Q: What surface of the target does this binder cover?

A: The target is a flavodoxin from Bacteroidia, and the binder, a nanobody, covers a largely acidic patch of helices and neighboring loops. All structures and outcomes here are model-based predictions, untested by experiment.

Q: I have the two sequences, each numbered sequentially, without an antibody numbering scheme.

Target: MSNTAIIYGSTTGNTENVANQLAGLLNADLFDASTKPTEALIKYDNLILGTSTWGAGDLQDDWEDFISEIDNANLSEKVVGLFGLGDGCNNGDTFVGGMAQIYNVVKDSDCKIVGSVDIESYEFEESDAVVDGKFIGLALDEENQGDLSEERINKWVEQISKELK

Starting nanobody: QVQLVESGGGLVQAGGSLRLSCAASGYLFKAYNMGWFRQAPGKEREGVAAMLSATDRALYADSVKGRFTISRDKGKNTVYLQMDSLKPEDTATYYCAALSGIVRVSRVKQWGQGTQVTVSS

Predicted structure:
Amino acid sequence: MSNTAIIYGSTTGNTENVANQLAGLLNADLFDASTKPTEALIKYDNLILGTSTWGAGDLQDDWEDFISEIDNANLSEKVVGLFGLGDGCNNGDTFVGGMAQIYNVVKDSDCKIVGSVDIESYEFEESDAVVDGKFIGLALDEENQGDLSEERINKWVEQISKELK
Amino acid sequence: QVQLVESGGGLVQAGGSLRLSCAASGYLFKAYNMGWFRQAPGKEREGVAAMLSATDRALYADSVKGRFTISRDKGKNTVYLQMDSLKPEDTATYYCAALSGIVRVSRVKQWGQGTQVTVSS
Repeated sequence: MSNTAIIYGSTTGNTENVANQLAGLLNADLFDASTKPTEALIKYDNLILGTSTWGAGDLQDDWEDFISEIDNANLSEKVVGLFGLGDGCNNGDTFVGGMAQIYNVVKDSDCKIVGSVDIESYEFEESDAVVDGKFIGLALDEENQGDLSEERINKWVEQISKELK
Repeated sequence: QVQLVESGGGLVQAGGSLRLSCAASGYLFKAYNMGWFRQAPGKEREGVAAMLSATDRALYADSVKGRFTISRDKGKNTVYLQMDSLKPEDTATYYCAALSGIVRVSRVKQWGQGTQVTVSS
């Protein structure tokens, strides 16, 4: 049993593919948000939470059902990393907004949020996920910058591995 | 069900003040930005103010800067709009909204029912 759980919400498979890559690199157990894996919120010291972005910056549907469990959970002493998929060309003014919605629920908890990312190589108009000039987690654009994803994932894993329990 | 319930509208003389309240149910208050829009008769609905959830930063339309203040009480899941130095052109139906990004109608996830503000000359 790993000390790290990845909980992801994926409609088209892209977020699931990223979650699988992260699980291999972090030796993490995978959970689909559609299964409402509330036990993972209790049993794991490290939580990696990932979602696609839909509509005008909205969470993926399974996450909308699960997010209240995150809000109600005791996240004290946990380390939390976030990842999100967006489309900088077609939804550039709400880029990775789903990730931002998860962040907004967890940021006032007693958990440690890790894995902020520089925005410089990304192309978008606006994002709710930018705080103090950085993304609050791993942003990926599979549609427009898919050739950068492997490097972004590998750098992020190297970065957060130093902070995970 | 997620609901947004406005209160505090009414009739006020120019130069007066009103405070609008918006109670939000569920988790929507935390996850989304909260904002205020208004619609005067014969005009399109326009953004007035928003509170960005991640940073608690306030944004204002130019027409209300310095006169209106948005704030929130996280313990009560309530957003407020303090409206000072009211002018007849502020007359409108005011709507609370949960939204992503900045104050644009196209970015609204959920609207309130609206509360009327009338500013007499």

How do they meet?

A: CDR1 and CDR2 lie mainly against the helical part, including target Asp71, Tyr103 and Asn104. CDR3 reaches the loops carrying target Ala56, Asp93 and Glu126. Each design is compared with the parent, the best sequence up to that point.

Q: What happens with S100V and I102R, both in CDR3?

A: Predicted affinity increases, and this design becomes the parent. Binder Ser100 hydrogen-bonds to the backbone of target Ala56; valine instead packs against target Gly57. Binder Ile102 only rests on target Glu126, whereas arginine forms salt bridges with Glu126 and Asp128, plausibly suiting that acidic loop. Binder Lys109 also trades target Glu64 for the Ala56 backbone. Neither mutation can be credited alone.

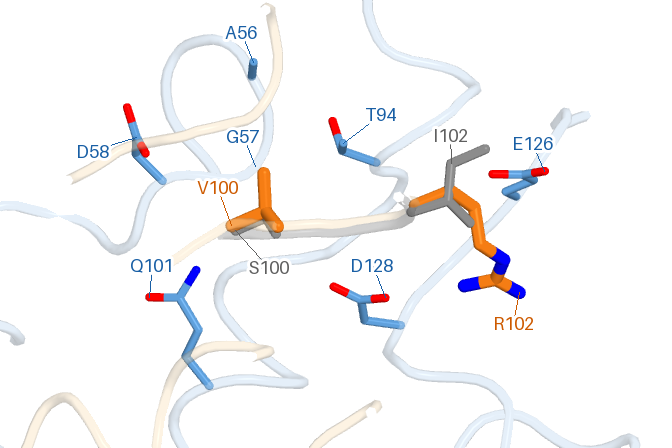
S100V and I102R near target Ala56, Gly57, Glu126 and Asp128, with old side chains gray, new ones orange and target residues blue. Each close-up shows one of several predicted models, with close polar atoms joined by dashes; the description keeps to bonds found in a majority of the models.

Q: And R57E, in CDR2?

A: The design is more likely to bind, by the model, so Glu57 is carried forward. Neither arginine nor glutamate at this binder position keeps a steady hold on the target, and the contacts leave the gain unexplained.

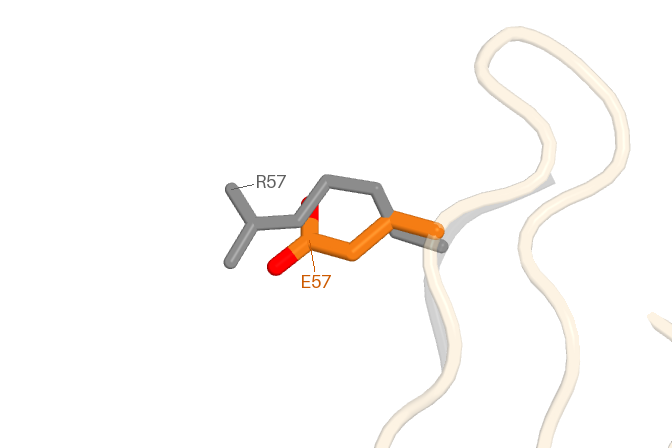
R57E, with no target residue near enough to draw.

Q: How do V100P and S106D fare together in CDR3?

A: The pair is computed to be unfavorable and is dropped. Binder Val100 only grazes the target in this parent, while proline packs against target Gly57. Position 106 makes no lasting contact either way. Binder Gly101 loses its backbone hydrogen bond to target Asp128, Arg104 its salt bridge to target Glu126, and Lys109 leaves the target's Ala56 backbone for Glu64. The loop seems to shift, though this design cannot tell which mutation is responsible.

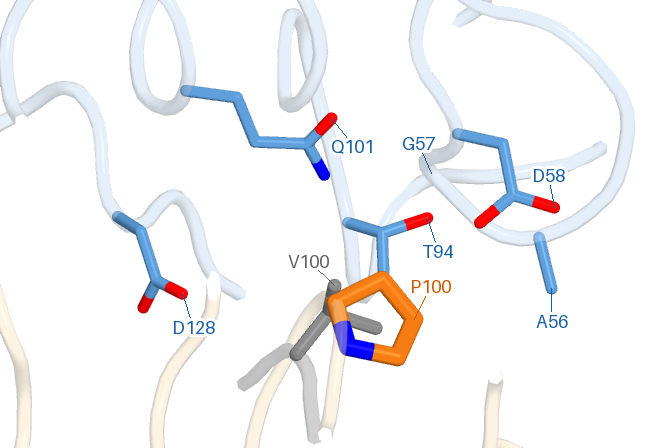
V100P among target Ala56, Gly57, Thr94 and Asp128.

Q: What about S53A, in CDR2?

A: Predicted affinity is essentially unchanged, and the parent stays. Alanine packs against target Asn104 as serine does, but the hydrogen bond with target Lys107 disappears. That bond apparently contributes little.

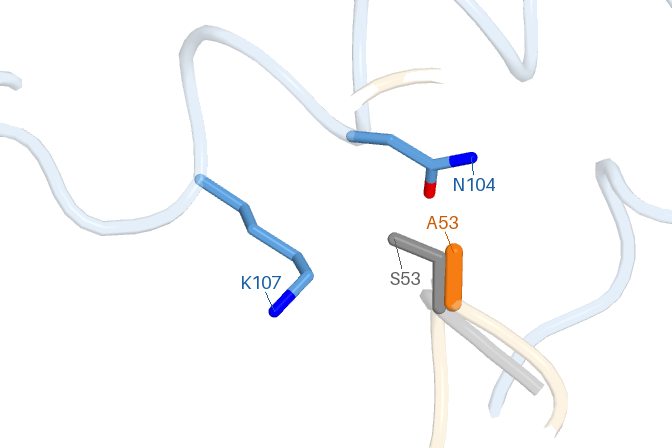
S53A beside target Asn104 and Lys107.

Q: And A54V, next door?

A: Predicted affinity decreases, so alanine remains. Binder Ala54 sits against target Tyr103 and makes a backbone hydrogen bond to target Asn104. Valine keeps Tyr103 and reaches target Val131, but that bond goes, as does the packing of binder Ser53 on Asn104. The branched side chain probably holds CDR2 away from the helix.

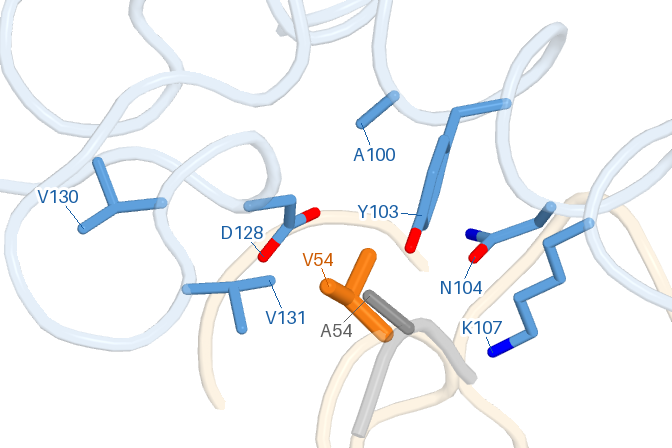
A54V with target Tyr103, Asn104 and Val131.

Q: What does G101L do in CDR3?

A: By the model, this design is less likely to bind, and it is set aside. Leucine keeps glycine's backbone hydrogen bond to target Asp128 and adds packing along target Glu126, Ser127 and Asp128. However, binder Asn33 loses its hydrogen bond to Asp128, Arg104 its salt bridge to target Asp93, and Arg107 its contact with target Ala56. Making room for leucine seems to cost more than its packing returns.

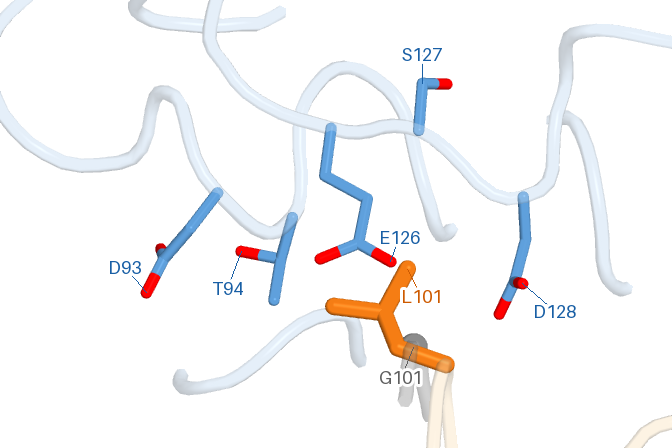
G101L alongside target Glu126, Ser127 and Asp128.

Q: What about K30Y in CDR1, combined with A54E in CDR2?

A: Predicted affinity decreases sharply, and both are discarded. The complex cannot be modelled with confidence, so the new contacts are unknown. In the parent, binder Lys30 packs against target Asp71 and Val105 and forms a salt bridge with Asp71. Tyrosine lacks the charge for that bridge, and glutamate may crowd Ala54's place against target Tyr103. Either or both could be responsible.

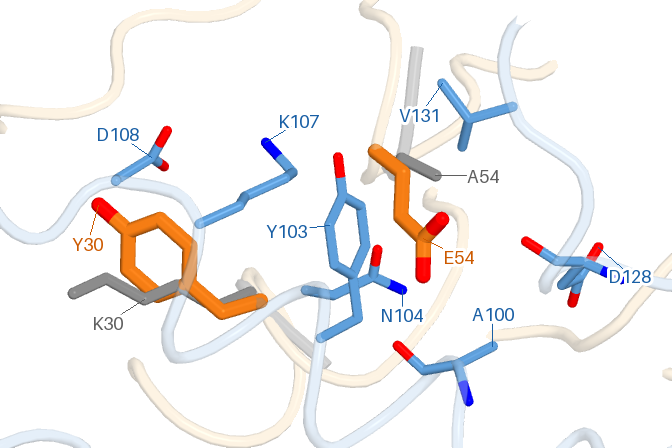
The K30Y and A54E variant laid onto the parent's pose, with target Tyr103, Asn104 and Lys107.

Q: And G26D in CDR1 with R104N in CDR3?

A: The pair is computed to be about neutral and is not kept. Binder Gly26 just brushes target Asp71, and aspartate puts a like charge near it. Binder Arg104 forms salt bridges with target Asp93 and Glu126, while asparagine only skims Asp93. Binder Lys109 loses its bond to target Ala56, and Arg107 gains packing on target Thr94. The contacts do not explain why these mostly unhelpful-looking changes are tolerated.

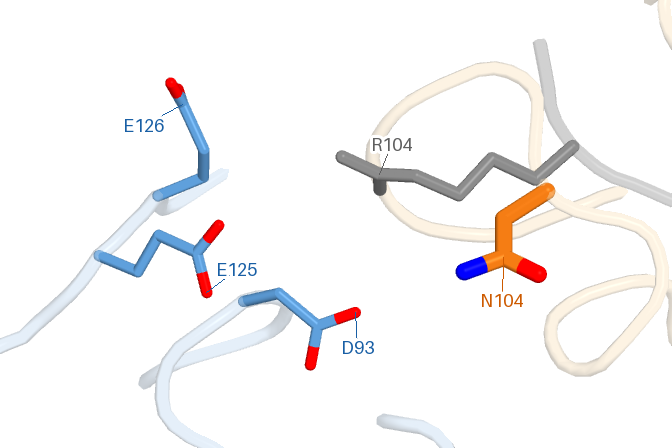
R104N near target Asp93, Glu125 and Glu126.

Q: How does K109T, in CDR3, compare?

A: It is about as likely to bind as the parent, by the model, and lysine stays. Binder Lys109 hydrogen-bonds to the backbone of target Ala56 and forms a salt bridge with target Asp58. The shorter, uncharged threonine hardly reaches Asp58, while binder Arg107 picks up target Thr94. The lysine's contacts appear dispensable.

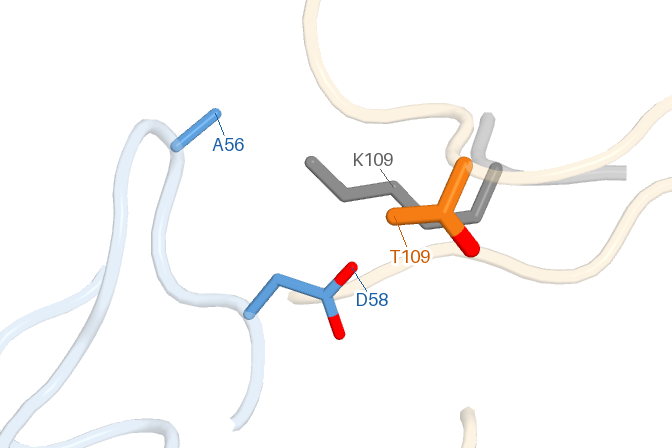
K109T next to target Ala56 and Asp58.

Q: What does V100P do by itself?

A: It is computed to be strongly unfavorable, so valine remains. Proline packs against target Ala56 and Gly57, which valine only grazes. Yet binder Gly101 again loses its bond to target Asp128, and Lys109 again moves from target Ala56 to Glu64. Proline's ring restricts the backbone and probably forces a less suitable shape on CDR3.

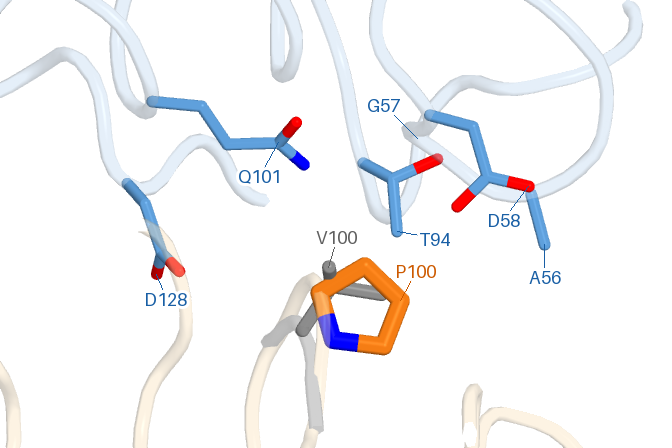
V100P against target Ala56 and Gly57.

Q: And R102G, in the same loop?

A: Predicted affinity holds roughly level, and the parent is retained. Binder Arg102 has only a glancing contact with target Glu126 in this parent, as does glycine. Binder Arg104 lets go of target Asp93, and Arg107 shifts from target Ala56 to Thr94. Arginine at 102 therefore looks optional, despite its earlier salt bridges.

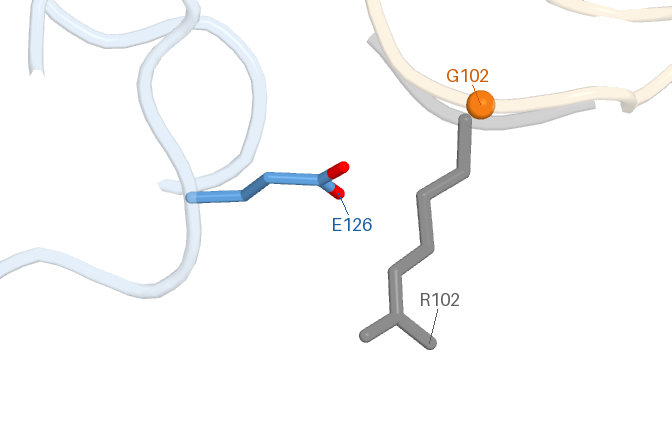
R102G near target Glu126.

Q: What happens with K30T, in CDR1?

A: The design is far less likely to bind, by the model, and is dropped. No reliable placement on the target emerges. Threonine has neither the charge to pair with target Asp71 nor lysine's long chain to lie against target Val105. Because this is the only mutation, it points to binder Lys30 as an anchor.

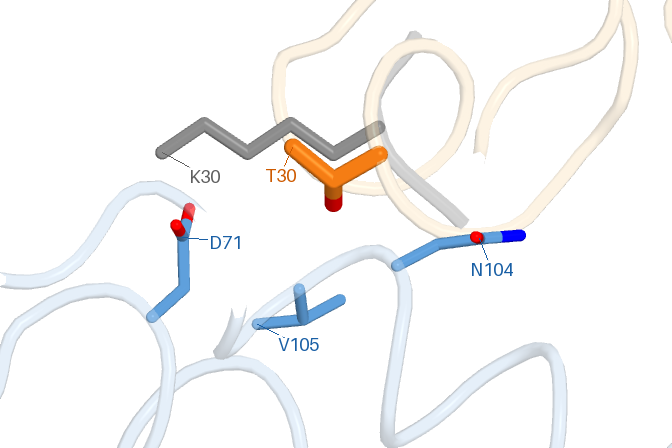
The K30T variant laid onto the parent's pose, with target Asp71, Asn104 and Val105.

Q: And V100P together with R102I?

A: Predicted affinity decreases steeply, leaving the parent in place. Proline packs on target Gly57, and isoleucine, like arginine, scarcely meets target Glu126. Binder Lys109 once more swaps target Ala56 for Glu64. Proline is the likely cause, since it produces a large predicted loss alone.

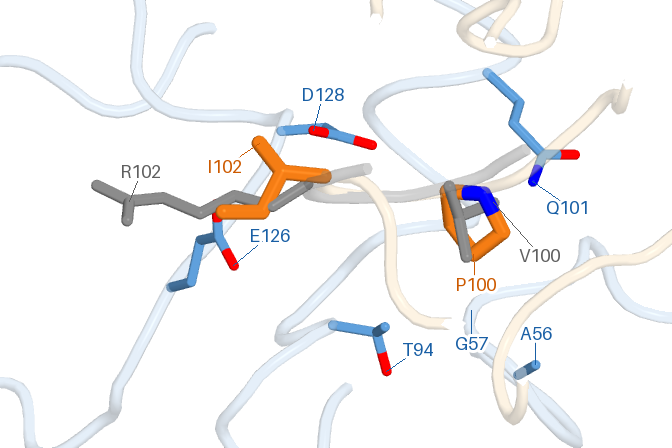
V100P and R102I with target Ala56, Gly57 and Glu126.

Q: What about R104K, in CDR3?

A: The mutation is computed to make no real difference, and arginine stays. Lysine preserves the salt bridge to target Asp93 but not the one to target Glu126. With asparagine also tolerated here, this binder position appears forgiving.

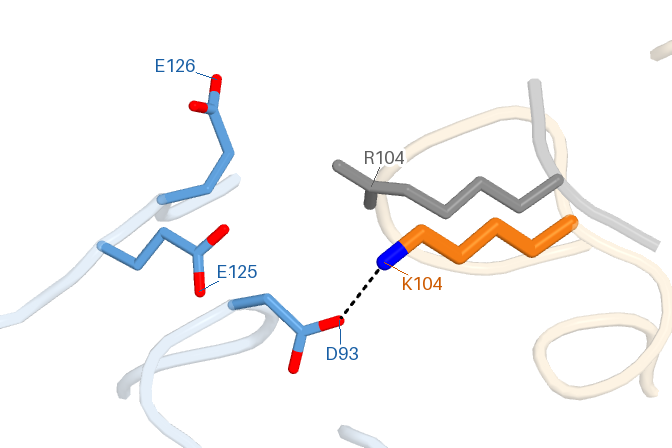
R104K near target Asp93, Glu125 and Glu126.

Q: What does S106D do by itself?

A: Predicted affinity increases, making this the new parent. Neither serine nor aspartate makes a stable target contact, and binder Arg104 even loses its salt bridge to target Glu126, so the contacts do not account for the gain. The result suggests that proline drives the earlier loss with V100P and S106D.

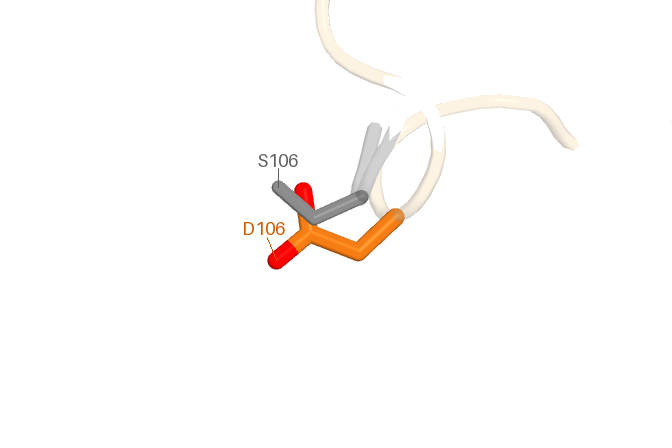
S106D, with no target residue close enough to show.

Q: And G101P, in CDR3?

A: By the model, the design is much less likely to bind, and glycine stays. Proline packs against target Thr94 and Asp128, but glycine's backbone hydrogen bond to Asp128 is gone. Binder Tyr32 and Lys109 gain target Glu64, and Val100 gains target Ala56. Meanwhile binder Thr55, Arg104 and Lys109 lose target Val131, Asp93 and Ala56, respectively. Taken with leucine, this suggests the position needs glycine's small size and flexibility.

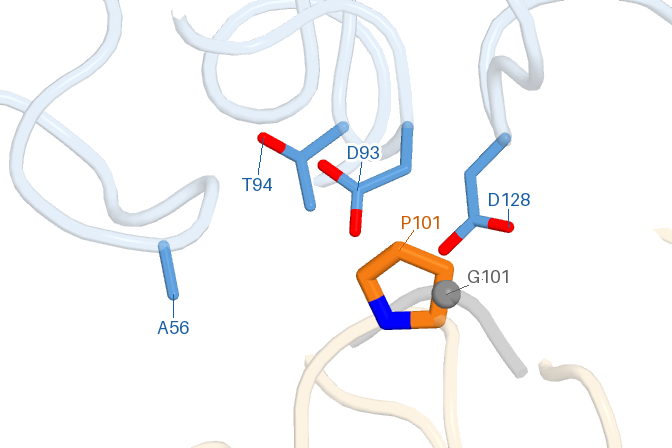
G101P beside target Thr94 and Asp128.

Q: Which design is best overall?

A: The one carrying R57E, S100V, I102R and S106D. Its predicted affinity is far above that of the start, and the modelled interface is moderately confident.

Final nanobody: QVQLVESGGGLVQAGGSLRLSCAASGYLFKAYNMGWFRQAPGKEREGVAAMLSATDEALYADSVKGRFTISRDKGKNTVYLQMDSLKPEDTATYYCAALVGRVRVDRVKQWGQGTQVTVSS

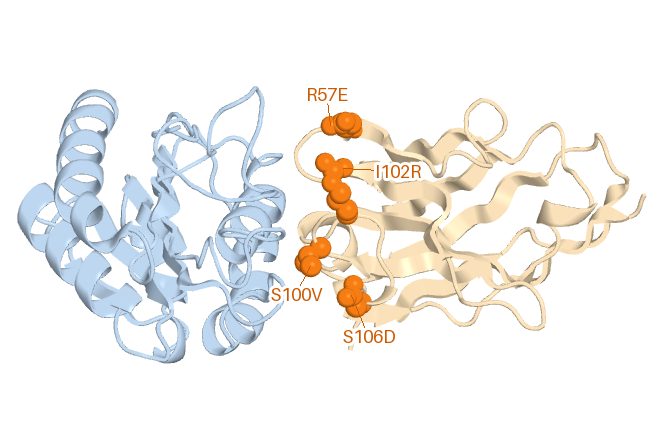
The final complex, with the target pale blue, the binder pale orange and side chains that differ from the start as orange spheres.

Q: What does this target want from a binder?

A: The predictions favor a long, positively charged side chain at binder position 30, where lysine meets target Asp71 and Val105. They favor a small residue at 54, where alanine fits against target Tyr103 and Asn104, and glycine at 101, whose backbone bonds to target Asp128. Valine works at 100, beside target Gly57.

The basic CDR3 residues at 102, 104 and 109 face acidic target loops, but each can be replaced with little predicted change, as can binder Ser53. Acidic residues at binder positions 57 and 106 are favored, although they make no steady target contact.

The predictions argue against removing Lys30, adding bulk at 54 or 101, and placing proline at 100 or 101. Extra packing at those last three positions repeatedly comes at the expense of hydrogen bonds and salt bridges nearby.